The target is a DUF1573 domain-containing protein from Bacteroidota.

Target sequence: MDKGGRVIDTPKTNTAIVESTLQQTQQPQQGSTTLDLNQTKNQDVAPAPVGPPTSIGFAQMEHDFGTIDQNTENTHVFTFTNTGQEPLIIQDAKGSCGCTVPKYPKNPVAPGETGEIEVVYKPGTQKGNQMKTVTLVANTQPTQTVLKISAMVEEVKS

Starting minibinder sequence: SYKYYGMSVVEIAEDAIRLMRRVLGYGFDNLNVLEEAFDAVSELADQDEFERVMGDPNEFNNRFLMAIAERDPVAMRKLIAELEDALVELKKLQ

This is the structural model for those sequences.
């Protein structure tokens, strides 16, 4: 009798089979096992980062607009640098509400180069202490970067 | 807000709970799931009935955003539990 066979328990299938794992370098998503597809509707699986990883550095990751009035438009620009060795690709950016709208560079940002995330905050009829976030998805580790804005929104007398 | 037009505060809260549970299930890296949860909790925070039950709705919303930013499932489960308790009270206010 053979020695109970080769170790065919590679590719450490347990590691690859665990849902969306710490090691994303393997090919689990092309396997015929599609457990995560049963949970997916029109909301797509989490998008994979594009390209080899790099790093992003922000001078500041938070901005306080201070006291602002309702029904205003308030803008802040976050400046970043690609601090890694690969082109930085920002795949998406979303505000935590429709009231908070980011703009980001659509083209890759070369190593050592800078870019800007412009964030427009429109409180509308909101009031009081407000905090909003912008989540970037990029080829970085971690793939998500969160920027924060805050304001104290004063009611406009009617 | 447009997604929830015409919905009762109870329906909005139920949807927020469902979506916050989906954030836990898919992990904090699925921006599409996060966006739906953002919309639901933001809409709920705008409801007068929610403010009546929970107090400062900005405080709840801010804690929700921080749980996501910190990828903190314990904080998220606590927020869901608080919202489930609030839902019981909201149904009584009918």
């Amino acid at each position: 009798m053979d020695k109970g066979g080769r170790v065919i328990d590679t590719p450490k299938t347990n590691t690859a089979i665990v849902e969306s794992t710490l090691q994303q370098t393997q090919q689990p998503q092309q396997g015929s096992t599609t457990l995560d597809l049963n949970q997916t509707k029109n909301q797509d699986v989490a998008p994979a980062p594009v390209g080899p990883p790099t790093s992003i550095g922000f001078a500041q990751m938070e901005h306080d607009f201070g006291t602002i009035d309702q029904n205003t438009e308030n803008t802040h620009v976050f400046t970043f640098t690609n601090t890694g060795q690969e082109p930085l690709i920002i795949q998406d950016a979303k505000g935590s509400c429709g009231c908070t709208v980011p703009k980001y560079p659509k083209n890759p940002v070369a190593p050592g180069e800078t870019g800007e995330i412009e964030v427009v905050y429109k409180p509308g009829t909101q009031k009081g202490n407000q905090m909003k976030t912008v989540t970037l998805v990029a080829n970085t580790q971690p793939t998500q970067t969160v920027l924060k804005i805050s304001a104290m929104v004063e009611e406009v007398k009617s | 807000s447009y997604k929830y037009y015409g919905m009762s505060v109870v329906e909005i809260a139920e949807d927020a709970i469902r979506l916050m549970r989906r954030v836990l299930g898919y992990g904090f890296d699925n921006l599409n799931v996060l966006e739906e949860a953002f919309d639901a909790v933001s809409e709920l925070a705008d409801q007068d009935e929610f403010e009546r039950v929970m107090g400062d709705p900005n405080e709840f919303n801010n804690r929700f955003l921080m749980a996501i930013a910190e990828r903190d499932p314990v904080a998220m489960r606590k927020l869901i539990a608080e919202l489930e308790d609030a839902l019981v009270e909201l149904k009584k206010l009918q």

All structures and effects of mutations described here are computed predictions, not measurements.

## Mutant 1: L31A, L34Y

If L31A and L34Y go ahead, the starting design is predicted to remain by far the better binder. In the binder's helix 2, L31 rests against target D92, K94, T135 and V137, while L34 grazes Q144. The mutant cannot be placed reliably, perhaps partly because alanine covers less of that strand surface.

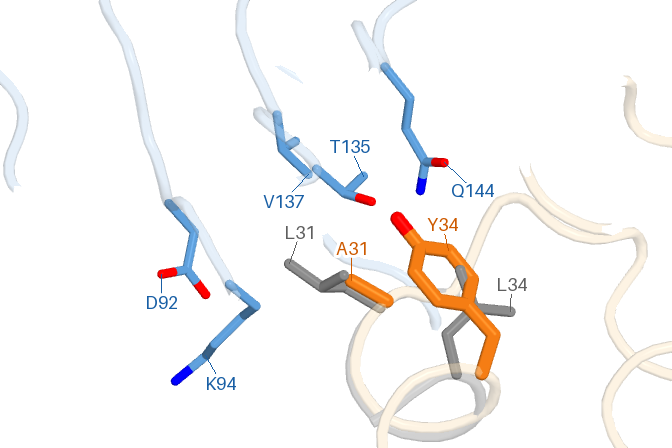
L31A and L34Y are overlaid on the earlier pose, with old side chains gray, new ones orange, and target D92, K94, T135, V137 and Q144 blue. The close-ups each come from a single predicted structure, whose polar contacts are dashed; some don't hold up in repeat predictions, and the text doesn't count them.

## Mutant 2: R22K, L65P, R71A

The set R22K, L65P and R71A is predicted to underperform the start. Binder L65, in helix 4, lies against target S96, M131 and T133, whereas R22 and R71 make little contact. Proline may disrupt that helix, though the mutant's placement is too uncertain to tell.

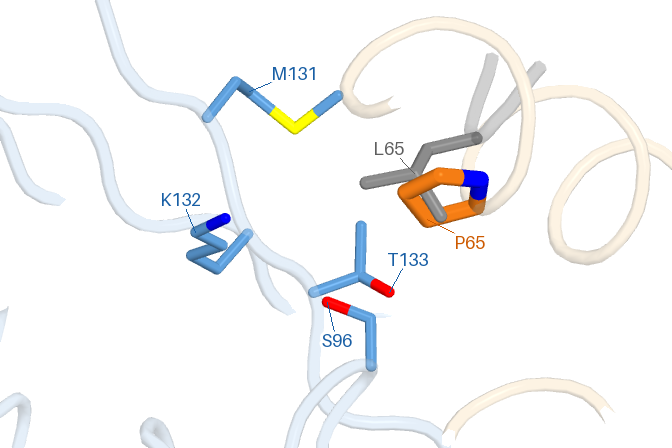
L65P is shown beside target S96, M131, K132 and T133.

## Mutant 3: N62T, R71N

The expected outcome of N62T and R71N is a large loss of binding. Binder N62, in helix 4, meets target M131, and the binder's loop residue R71 brushes P142 and Q144. No dependable complex emerges, and these modest contacts do not explain why.

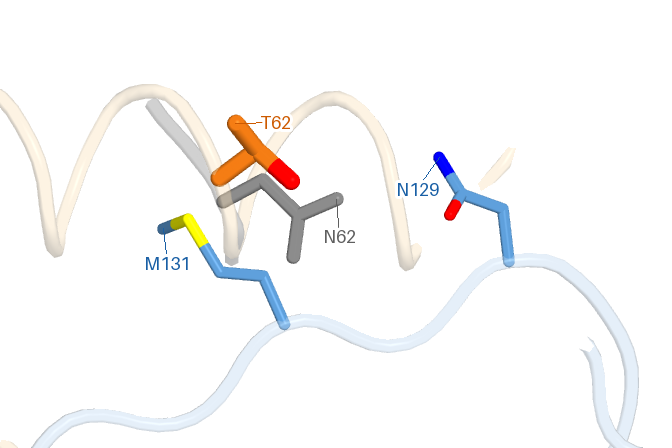
N62T is overlaid on the earlier pose near target N129 and M131.

## Mutant 4: R22K, D29M

Here R22K and D29M sharply lower predicted binding. Binder R22, in helix 1, has no steady partner, while loop residue D29 forms a backbone hydrogen bond with target Q144. Methionine might alter the loop's shape, but there is no trustworthy pose to check.

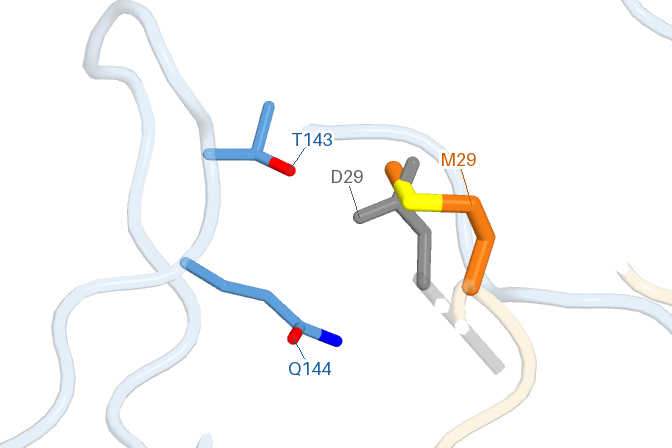
D29M is overlaid on the earlier pose near target T143 and Q144.

## Mutant 5: D29A, N32D

With D29A and N32D, the start is again expected to be much the better binder. Binder D29 bonds to target Q144, and N32, in helix 2, lightly touches target D44. An aspartate there could repel D44, although the mutant's binding position is unresolved.

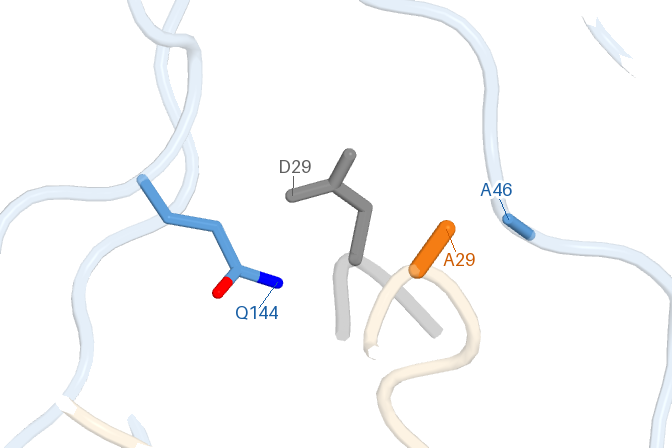
D29A is overlaid on the earlier pose near target A46 and Q144.

## Mutant 6: D29Q, L65E

The pair D29Q and L65E is predicted to outperform the start, and both are carried forward. Where leucine only packed, binder E65 hydrogen-bonds to target S96 and T133 while lying against M131 and K132. Glutamate plausibly suits this spot because its carboxylate accepts bonds from hydroxyls while its stem still packs.

Binder Q29 now only grazes Q144, and binder N58 loses its bond to the N129 backbone. Meanwhile, target D44 gains a salt bridge with binder R22 and contact with N30. Neither mutation can take sole credit.

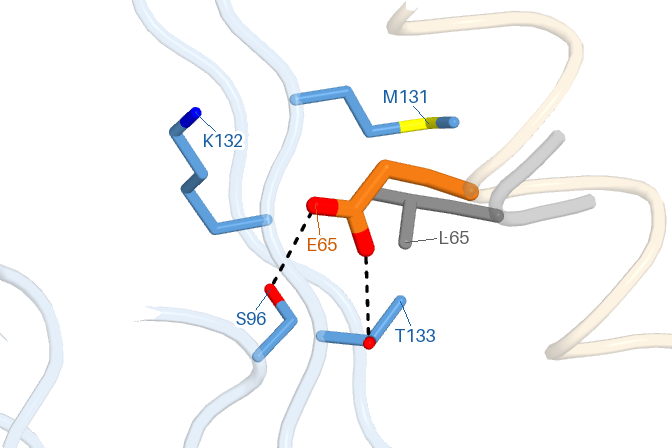
L65E is shown with target S96, M131, K132 and T133.

## Mutant 7: N30D, N58E

The modelled outcome of N30D and N58E is weaker binding than the best design so far. Target D44 loses its contact with binder loop position 30 and its salt bridge with R22, possibly because the new aspartate repels it. In helix 4, binder E58 keeps the hydrogen bond to target Q130 but loses the one to the K127 backbone.

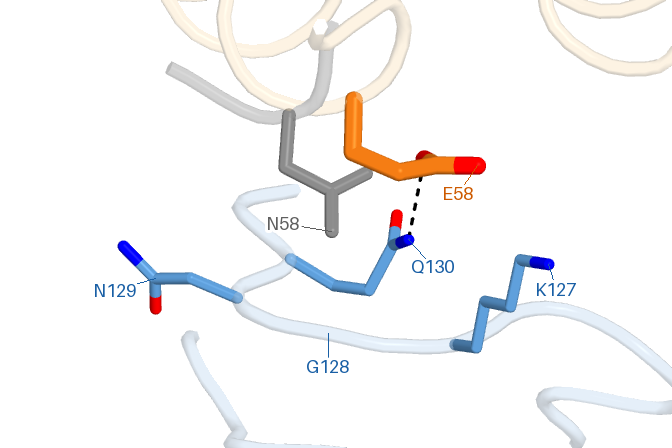
N58E is shown beside target K127, G128, N129 and Q130.

## Mutant 8: R22E, N58D, M66S

Here R22E, N58D and M66S greatly lower predicted binding, leaving no reliable pose. Each has a plausible cost. R22E reverses the charge facing target D44, N58D removes a hydrogen-bond donor near target K127 and Q130, and M66S shortens a helix 4 side chain that covered target M131 and K148.

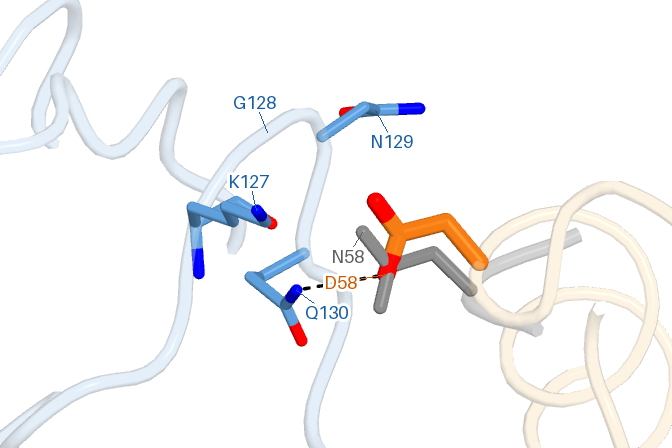
N58D is shown beside target K127, G128, N129 and Q130.

## Mutant 9: R18L, F38I, N58S

If R18L, F38I and N58S are made, the best design so far is predicted to stay far ahead. Binder R18, in helix 1, has no lasting contact, and F38, in helix 2, leans on target S96. Serine may be too short to preserve N58's bonds to target K127 and Q130, but the new contacts are uncertain.

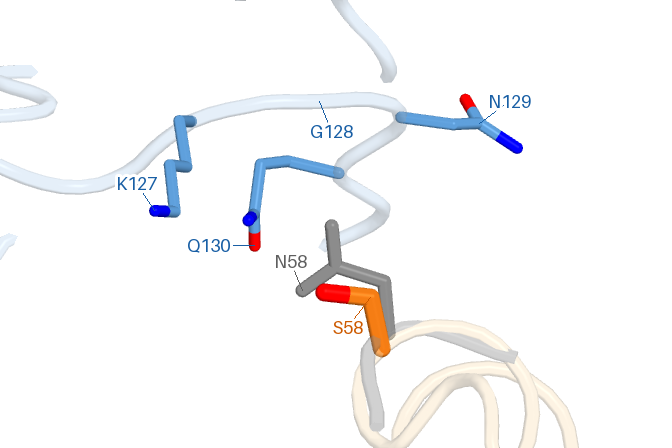
N58S is overlaid on the earlier pose near target K127 through Q130.

## Mutant 10: V33K, N62T, M66L

The set V33K, N62T and M66L roughly matches the best design so far in predicted binding and is not kept. Binder T62 and L66 still contact target M131, although position 62 loses its bonds to the N129 and M131 backbone and position 66 leaves K148. In helix 2, V33K gives up a faint contact with target D44. Covering M131 may be enough here, and N62T is evidently tolerable in this combination.

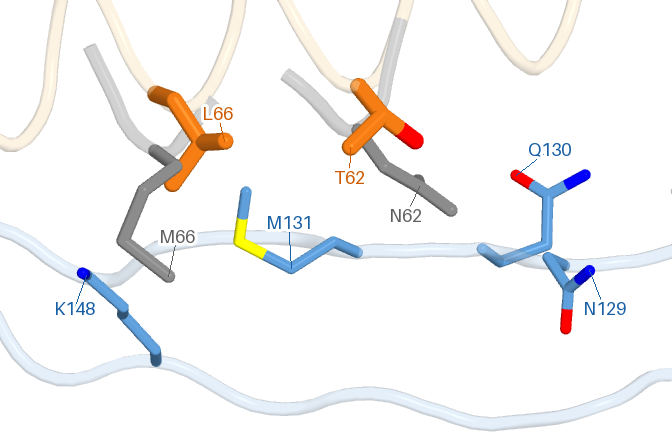
N62T and M66L are shown with target N129, Q130, M131 and K148.

## Mutant 11: N30K, L31T, N61W

The computed outcome of N30K, L31T and N61W is a large loss of binding, with no credible placement. Beforehand, binder N30 contacts target D44, L31 covers T135 and V137, and N61, in helix 4, skims K132. Threonine may offer too little nonpolar surface, or tryptophan may crowd the interface.

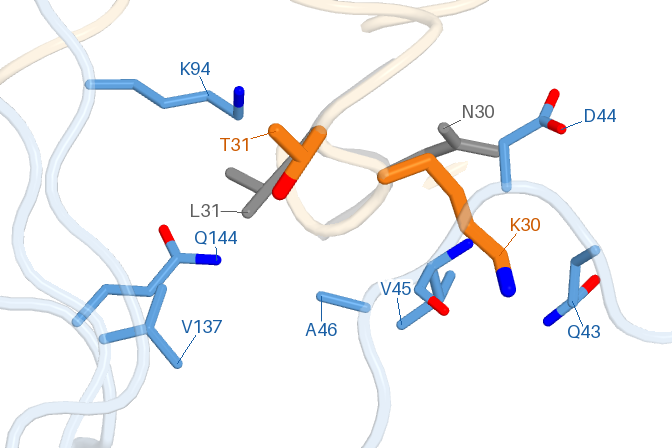
L31T and N30K are overlaid on the earlier pose near target D44, K94, V137 and Q144.

## Mutant 12: Y26N, F38H

Here Y26N and F38H steeply lower expected binding. Binder position 26, in helix 1, has no steady contact before or after, and H38 rests on target S96 as phenylalanine did. The contacts leave this loss unexplained.

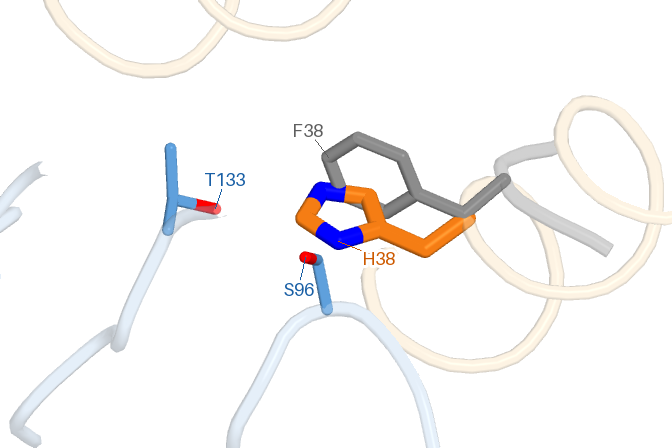
F38H is shown beside target S96 and T133.

## Mutant 13: F38G

If F38G goes ahead, the best design so far is predicted to be outperformed by a wide margin, so the mutation is kept. Glycine only skims target S96 and C97, where the ring had pressed on S96. The binder shifts, its N32 gaining a hydrogen bond and packing with target K94 and its E35 reaching C97. Removing the side chain probably lets helix 2 settle into a better position.

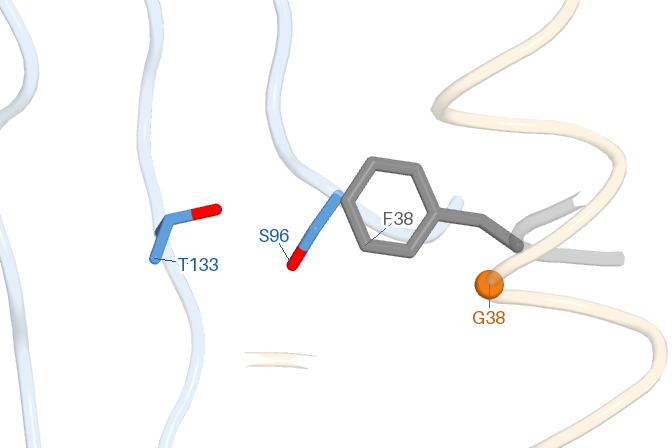
F38G is shown beside target S96 and T133.

## Mutant 14: L31F

The single mutation L31F is predicted to fall far short of the best design so far. Binder F31 still meets target K94, T135 and V137 but trades D92 for Q144. The pose shifts, with binder Q29 bonding to Q144 and binder N32 no longer packing against K94. The larger, rigid ring seems to fit less well than leucine.

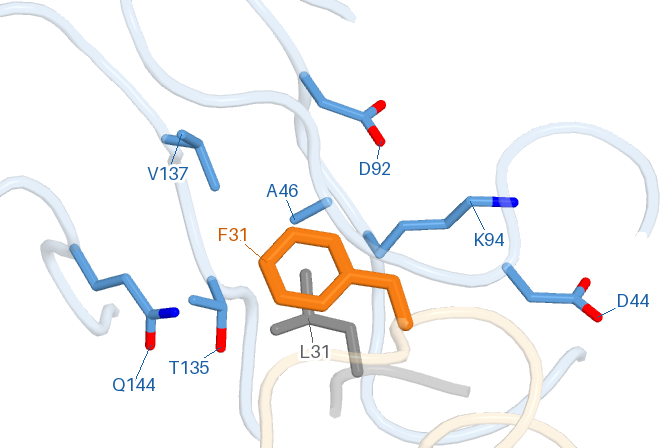
L31F is shown among target D92, K94, T135, V137 and Q144.

## Mutant 15: E35Q, D46Q, N61S

The predicted outcome of E35Q, D46Q and N61S is a gain in binding, and all three are kept. In helix 2, binder position 35 exchanges its salt bridge with target K94 and contact with G98 for hydrogen bonds to the G95 and C97 backbone. Further along, binder Q46 retains a bond to target T125 and adds packing and a backbone bond with Q126. Binder S61 has no steady contact, where asparagine had only faint ones.

Glutamine both donates and accepts hydrogen bonds, which may suit exposed backbone, but the three mutations' contributions cannot be separated.

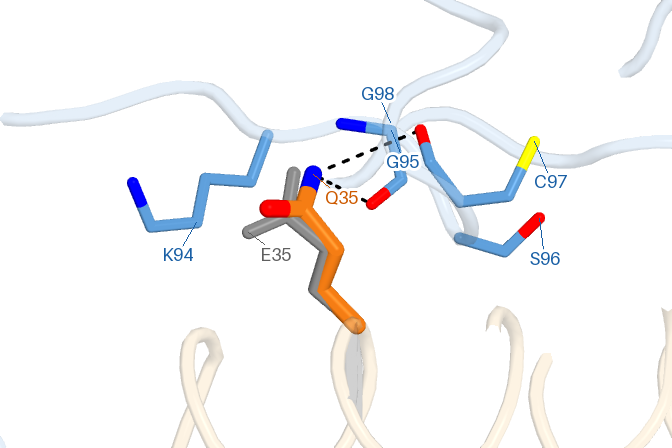
E35Q is shown near target K94 through G98, with the old binder laid onto the new pose.

## What the target wants

Mutant 15 is the best design overall. It carries D29Q, E35Q, F38G, D46Q, N61S and L65E and is predicted to bind far better than the start.

Final sequence: SYKYYGMSVVEIAEDAIRLMRRVLGYGFQNLNVLQEAGDAVSELAQQDEFERVMGDPNEFSNRFEMAIAERDPVAMRKLIAELEDALVELKKLQ

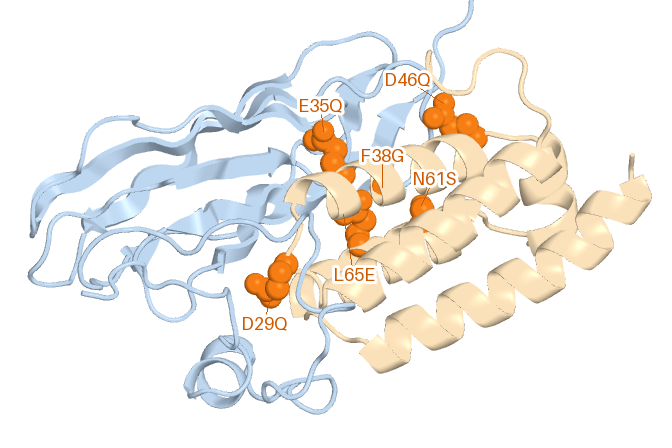
The final complex shows the target in pale blue and the binder in pale orange, with side chains that differ from the start as orange spheres.

Along the binder's helix 2, the predictions favor a medium-sized nonpolar side chain at 31, with leucine covering target K94, T135 and V137 and neighboring N32 bonding to K94. They favor glycine at 38, the only improvement traced to a single mutation, and glutamines at 35 and 46 that reach the target's backbone.

Along helix 4, they favor hydrogen bonding around a small packing patch. Binder N58 engages target K127, N129 and Q130, binder E65 bonds to S96 and T133, and positions 62 and 66 sit against target M131 with some room for substitution. Elsewhere, binder R22, Y26 and N30 offer target D44 a positive charge and polar partners.

The predictions argue against phenylalanine at binder position 31 or 38. Less certainly, since these mutations come in combinations, they also disfavor small residues at 31, isoleucine or histidine at 38, proline at 65, replacing N58, and placing acidic side chains near target D44.